Design review of a minibinder against an Actinomycetes tetratricopeptide repeat protein

The target was a tetratricopeptide repeat protein from Actinomycetes.

Target sequence: MDSRIERSRQLYERMAFDGDGSGLPIAERELDGVEADLALARGRLAHGRFLRDGQEDPQELAFFARAAELYEALDDSRGAAEALLWIGIFHQFIRDDDDAAMPALHRSRELAEQAGDRLGLSYALRHLGIAEHRAGRLDTAREHLEESTRLRREVDFLPGVAANLVGLSYIAAAQGRRDDAMTAAAEAGRIAGSTGALAIARQAEEALIRI

Starting binder sequence: GREITEEEFEAAFRLLNAVIKFTDSEEDYELASELLDDLLDYEENGSSNIEPDEHLRTTKKLGKKLLKKFYAT

In silico complex, binder last:
């Protein structure tokens, strides 16, 4: 059982048996955190079902929006940044609408920086970079993906480094920097291969062929 | 009429060239080639031959389709 749920029962018992209700507001805040965590988890599962079946869950966005609302009310910058990241991902990949994604992605970046969450910041920067790449803004996309890559190396998120390098290889190729493109794609393949990230390894192999 | 800005032109130009270079779809290659020709003709001859919002929307749609292959989850 989640310790926050157990503490809420204990705080209820202090009121019920000892007449001490001072803990009830504390219990409510902790249960709001449980609800936020649950909403975020359900949103991710809905997204996973979309990746599996192509079936959009009409509640996916609402799960992430509820999580974001609760995390912000709790001043949980790390949780809020993650929920907002997922709102951005929803708009970007399920609704195919980068413009709708941008406010959530920018806010996610701000909150991840505020929380000192380098991994979370790397995700926000990656998705901003994807939106900019899809808009044809190659210099800005490269800058964001390079910073995301730097952060992902710092935290040893190697599959994430490989994923970014595939995108950077195509940006470099589009900018006429073929040697940089081939170097990035080859590195992506080595990292993806060594980490068992098979989908990324296939993308890197394809990039090496197409570039 | 609505004009294509320099920023929109550059972004569209880069997206269409990326589709032409990297797509594995004959249909998308042909459409991107036509859109690029139209965009270059617009630059030289003015706006009478295309509707800017429709051209940019179609270009963006092609770019997004291509880039899904670059950024699988």

All structures and binding outcomes described here were computed predictions, not measurements.

1. The first variant put methionine in place of Phe70, which sat in the binder's third helix against the target's His133 and Tyr170. For predicted binding, the substitution was detrimental, and the starting sequence remained the working design. The variant could not be placed reliably on the target. A flexible methionine probably matched the two target rings less well than a flat aromatic side chain did.

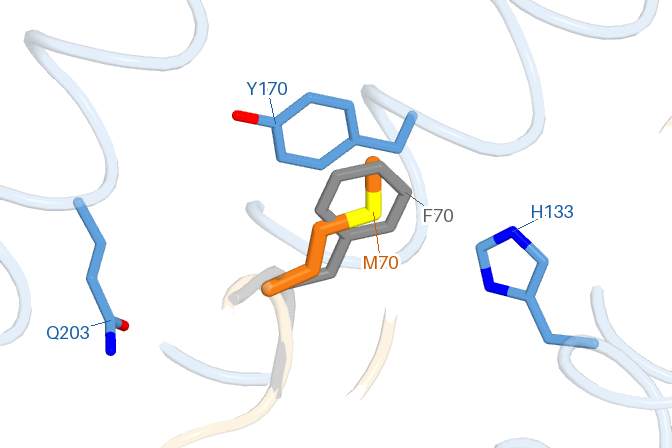
Methionine (orange) in place of the binder's Phe70 (gray), with target residues His133, Tyr170 and Gln203 in blue. In every panel, a dashed line is a polar contact in that particular model; the discussion ignores those that don't recur across predictions.

2. Arginine was tried in place of Ala72, a binder loop residue that only grazed the target's Arg126 and Gln203. The modelled complex was left about as stable as before, and the substitution was not kept. Arg72 made a hydrogen bond to Gln203 through its backbone, which suggested that the long side chain itself added little.

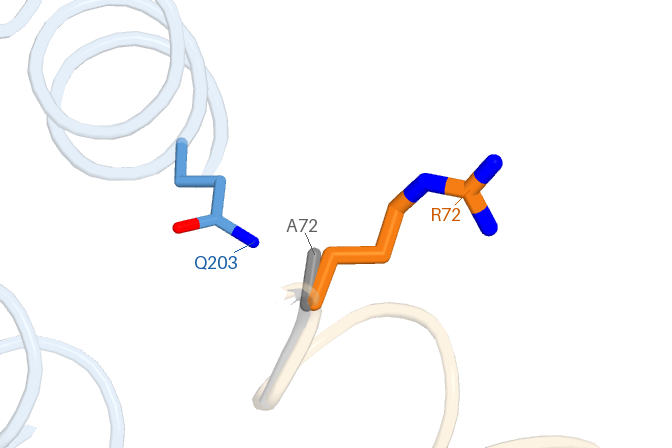
Arginine in place of the binder's Ala72, with target residue Gln203.

3. Glutamate went in place of the binder's Phe70, removing the ring that lay against the target's His133 and Tyr170. Predicted binding was much weaker, so phenylalanine stayed. No dependable bound arrangement emerged. The substitution likely gave up aromatic packing and added the cost of drawing a charged group out of water.

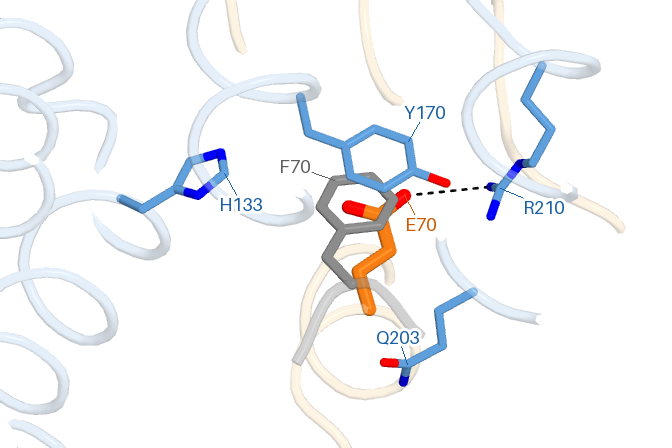
Glutamate in place of the binder's Phe70, with target residues His133, Tyr170, Gln203 and Arg210.

4. This variant carried glutamine in place of Asp24, a binder loop residue that formed a salt bridge with the target's Arg210. Computed affinity showed a steep decline from the working design, which was retained. The new contacts were uncertain, but a neutral amide cannot form a salt bridge, so the lost negative charge was a plausible cause.

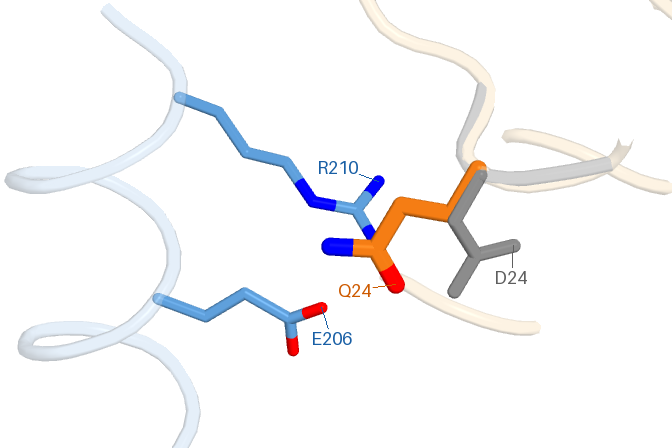
Glutamine in place of the binder's Asp24, overlaid on the earlier design's pose, with target residues Glu206 and Arg210.

5. Phenylalanine was put in place of Ala11, in the binder's first helix, where the methyl group rested on the target's loop residue Gly136. The variant was expected to bind far less avidly than the working design and was dropped. Its position on the target was unresolved. A bulky, rigid ring may have found no room so close to the target's backbone.

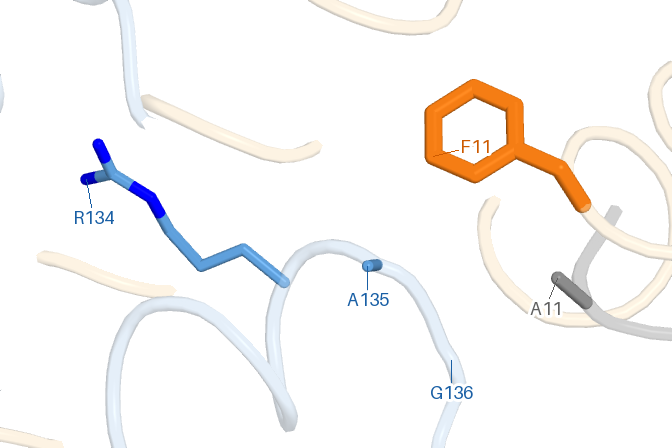
Phenylalanine in place of the binder's Ala11, with target residues Arg134, Ala135 and Gly136.

6. Glutamine was tried in place of Tyr71, in the binder's third helix. The tyrosine nestled among the target's Ile130, His133, Leu145 and Gly167 and formed a hydrogen bond with His133. Taken on its own, the substitution appeared to disfavor predicted binding strongly, and it was set aside. No trustworthy complex was obtained. Glutamine can form hydrogen bonds, but it presumably could not fill this largely nonpolar site as the ring had.

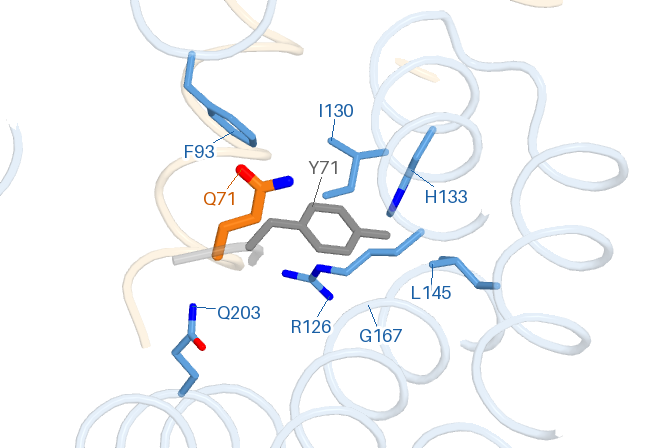
Glutamine in place of the binder's Tyr71, overlaid on the earlier design's pose, with target residues including Ile130, His133, Leu145 and Gly167.

7. Isoleucine went in place of the binder's Ala72, which lightly brushed the target's Arg126 and Gln203. As far as modelled binding went, this was detrimental, and alanine was retained. The prediction gave no reliable contacts. Since arginine had been tolerated, size alone was an unlikely cause; isoleucine's branching next to the backbone may have strained the end of the chain.

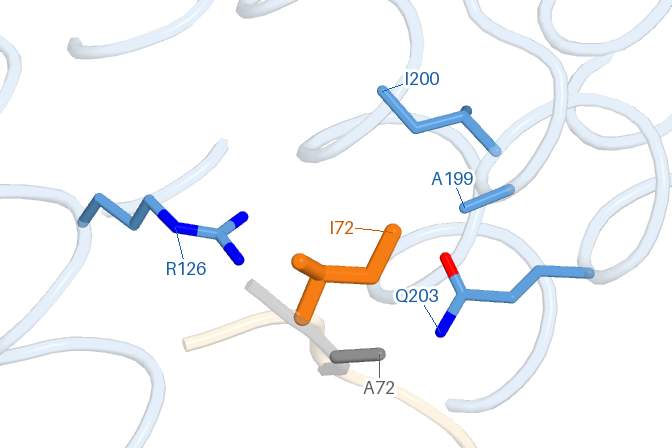
Isoleucine in place of the binder's Ala72, with target residues Arg126, Ala199, Ile200 and Gln203.

8. The next variant had lysine in place of Leu15, which reached from the binder's first helix to the target's Arg134, Ala135 and Gly136. The substitution was predicted to destabilize the complex severely and was not carried forward. The binder found no well-defined placement. Losing a nonpolar contact and bringing a positive charge near Arg134 could both have contributed.

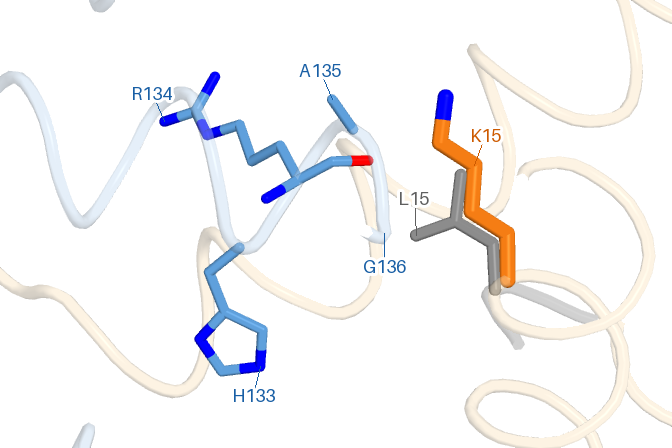
Lysine in place of the binder's Leu15, with target residues His133, Arg134, Ala135 and Gly136.

9. Tyrosine was put in place of Phe22, in the binder's first helix. The phenylalanine lay against the target's Tyr170, Arg210 and Ile211, and its backbone formed a hydrogen bond with Arg210. Predicted binding was much stronger, and this variant became the working design. Tyr22 kept the same contacts, while the binder's Lys69 gained a salt bridge with the target's Glu206. The hydroxyl may have suited the partly polar surroundings, although it made no new hydrogen bond to the target that would explain the gain.

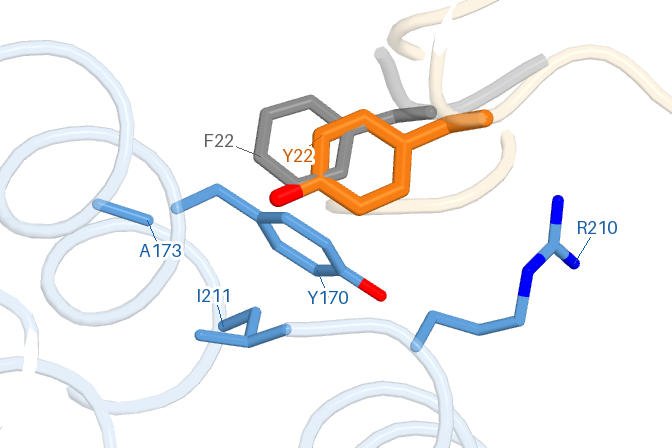
Tyrosine in place of the binder's Phe22, with target residues Tyr170, Ala173, Arg210 and Ile211.

10. Glutamate was tried in place of Thr23, a binder loop residue in marginal contact with the target's Arg210. Computed affinity fell far below that of the working design, so threonine stayed. No credible bound structure emerged, despite the prospect of pairing with the arginine. The substitution may have disturbed the binder loop between Tyr22 and Asp24, both of which already engaged Arg210.

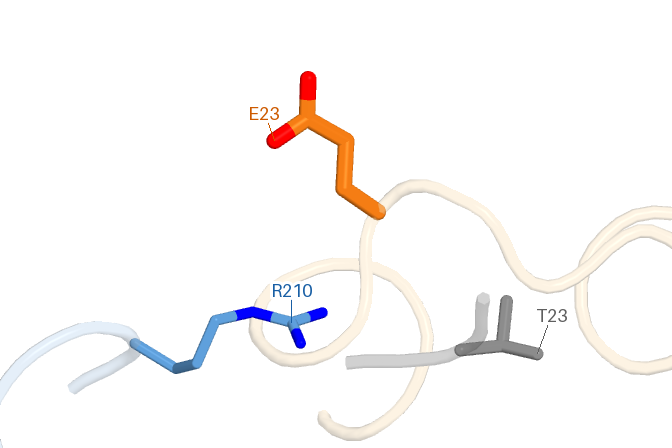
Glutamate in place of the binder's Thr23, overlaid on the earlier design's pose, with target residue Arg210.

11. Valine went in place of the binder's Ala72, whose backbone now formed a hydrogen bond with the target's Gln203. The variant was predicted to bind far less avidly than the working design and was discarded. Its contacts could not be assigned. Valine, like isoleucine, branches at the beta carbon, supporting the idea that such side chains restricted the backbone unfavorably here.

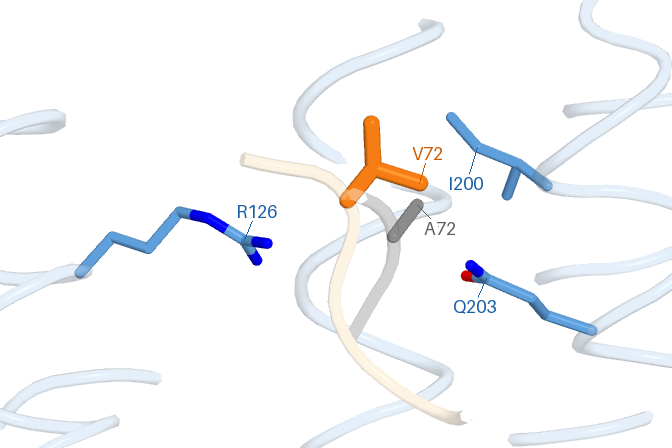
Valine in place of the binder's Ala72, with target residues Arg126, Ile200 and Gln203.

12. This variant carried isoleucine in place of Leu67, which leaned from the binder's third helix onto the target's His133 and Arg134. On its own, the substitution appeared to favor modelled binding, and it joined Tyr22 in the working design. Ile67 touched the same residues. The binder's Lys64 gained a salt bridge with the target's Asp96, while its Lys69 lost both the bridge to Glu206 and an unfavorable approach to the target's Arg210. The different branching may have let the helix settle more comfortably.

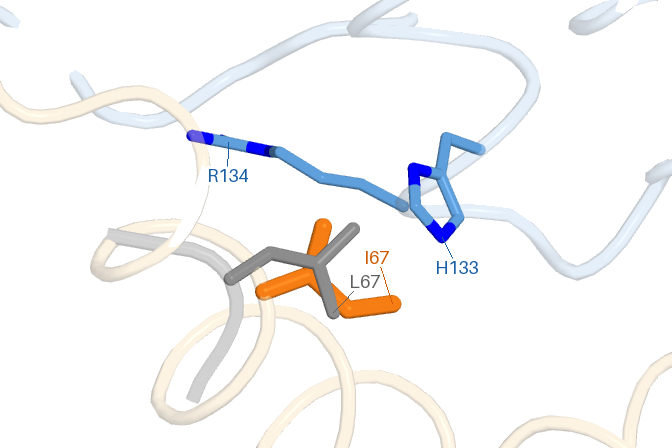
Isoleucine in place of the binder's Leu67, with target residues His133 and Arg134.

13. Isoleucine was put in place of the binder's Tyr22, which contacted the target's Tyr170, Arg210 and Ile211. For predicted binding, this was highly detrimental, and tyrosine was kept. Ile22 still met Tyr170 and Arg210 and preserved the backbone hydrogen bond, but it no longer reached Ile211. The bridge from the binder's Lys64 to the target's Asp96 also disappeared. The site seemed to need the reach and flat face of a ring.

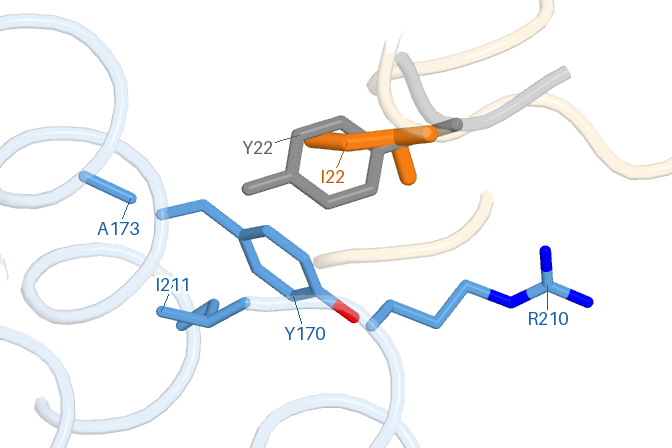
Isoleucine in place of the binder's Tyr22, with target residues Tyr170, Ala173, Arg210 and Ile211.

14. Valine was tried in place of the binder's Tyr71, which fitted against the target's Ile130, His133, Leu145 and Gly167 and shared a hydrogen bond with His133. The substitution greatly destabilized the modelled complex and was rejected. No bound position could be trusted. Valine was probably too short to span the site and had no hydroxyl to offer, so nonpolar character alone seemed insufficient.

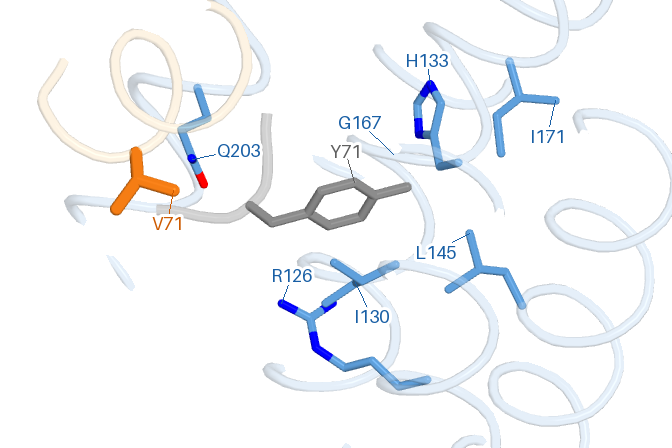
Valine in place of the binder's Tyr71, overlaid on the earlier design's pose, with target residues including Ile130, His133, Leu145 and Gly167.

15. Glutamate went in place of the binder's Ala11, which touched the target's Gly136. Predicted binding was about the same, and the working design kept alanine. Glu11 contacted the target's Gly136 and Arg137. The binder's Arg14 and Lys68 gained hydrogen bonds to the target backbone at Gly136 and Phe93, respectively, and Lys68 also settled against Phe93, but the binder's Lys64 lost its bridge to the target's Asp96. These shifts may have cancelled out. Unlike phenylalanine, glutamate was perhaps flexible enough to fit.

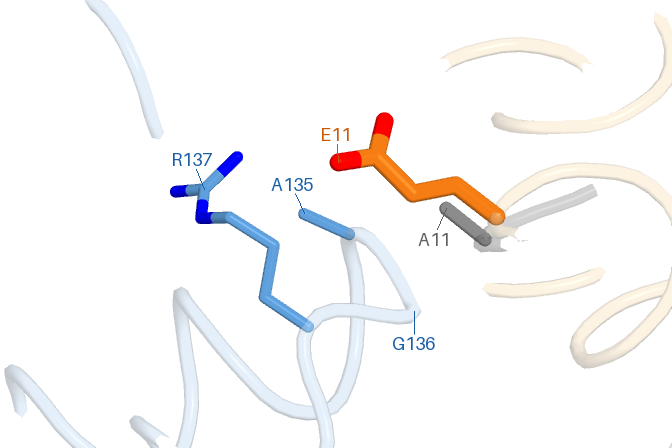
Glutamate in place of the binder's Ala11, with target residues Ala135, Gly136 and Arg137.

16. Valine was put in place of Arg14, in the binder's first helix, where the arginine lay against the target's Leu138. Computed affinity improved over the working design, and the substitution was adopted. Val14 touched the target's Gly136 as well as Leu138. The binder's Lys68 gained contact with the target's Phe93, while its Lys64 lost the bridge to the target's Asp96. A compact nonpolar side chain probably suited the leucine better than a long charged one.

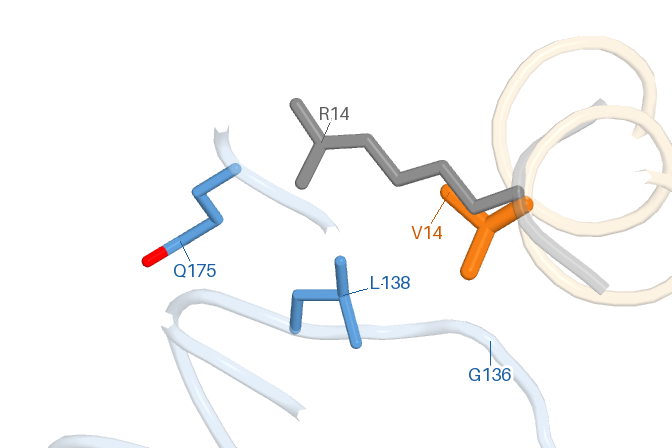
Valine in place of the binder's Arg14, with target residues Gly136, Leu138 and Gln175.

17. Aspartate was tried in place of the binder's Leu15, which now rested on the target's Ala135 and Gly136. The variant was expected to bind far less avidly than the working design, so leucine stayed. Asp15 made no persistent target contact, and the binder's Ala11 and Val14 lost their packing too. New polar contacts from the binder's Lys64 to the target's Arg134, and from its Lys68 to the target's Phe93 and Asp96, did not compensate. As with lysine, a charged group seemed a poor replacement for leucine's nonpolar surface.

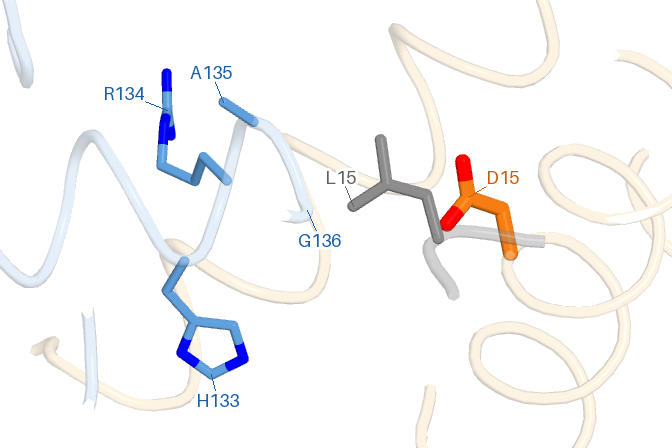
Aspartate in place of the binder's Leu15, with target residues His133, Arg134, Ala135 and Gly136.

The best design carried valine in place of Arg14, tyrosine in place of Phe22 and isoleucine in place of Leu67. It was predicted to bind far better than the starting design, and its interface was modelled with confidence.

Final binder sequence: GREITEEEFEAAFVLLNAVIKYTDSEEDYELASELLDDLLDYEENGSSNIEPDEHLRTTKKLGKKLIKKFYAT

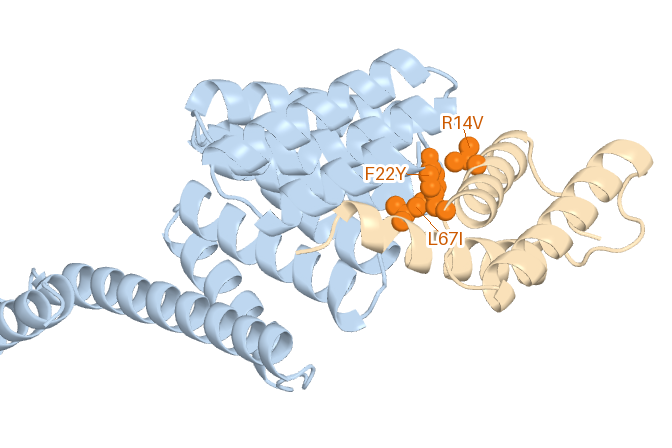
The whole final complex, with the target in pale blue, the binder in pale orange and the side chains that differ from the start as orange spheres.

The predictions favored aromatic side chains at three binder positions: Tyr22 against the target's Tyr170, Arg210 and Ile211; Phe70 against its His133 and Tyr170; and Tyr71 among its Ile130, His133, Leu145 and Gly167. Every nonaromatic replacement tried at these positions lowered predicted binding. They also favored a negative charge at binder position 24, paired with the target's Arg210, and isoleucine over leucine at binder position 67. The target surface from Ala135 to Leu138 was best matched by the binder's nonpolar Val14 and Leu15, with either alanine or glutamate tolerated at position 11.

The predictions argued against giving the binder a bulky ring at position 11, a charge of either sign at 15, glutamate at 23 or a beta-branched residue at 72. Salt bridges from the binder's Lys64 and Lys69 came and went and were absent from the best design, so they appeared less worth preserving than the aromatic contacts, the nonpolar packing and the Asp24 salt bridge.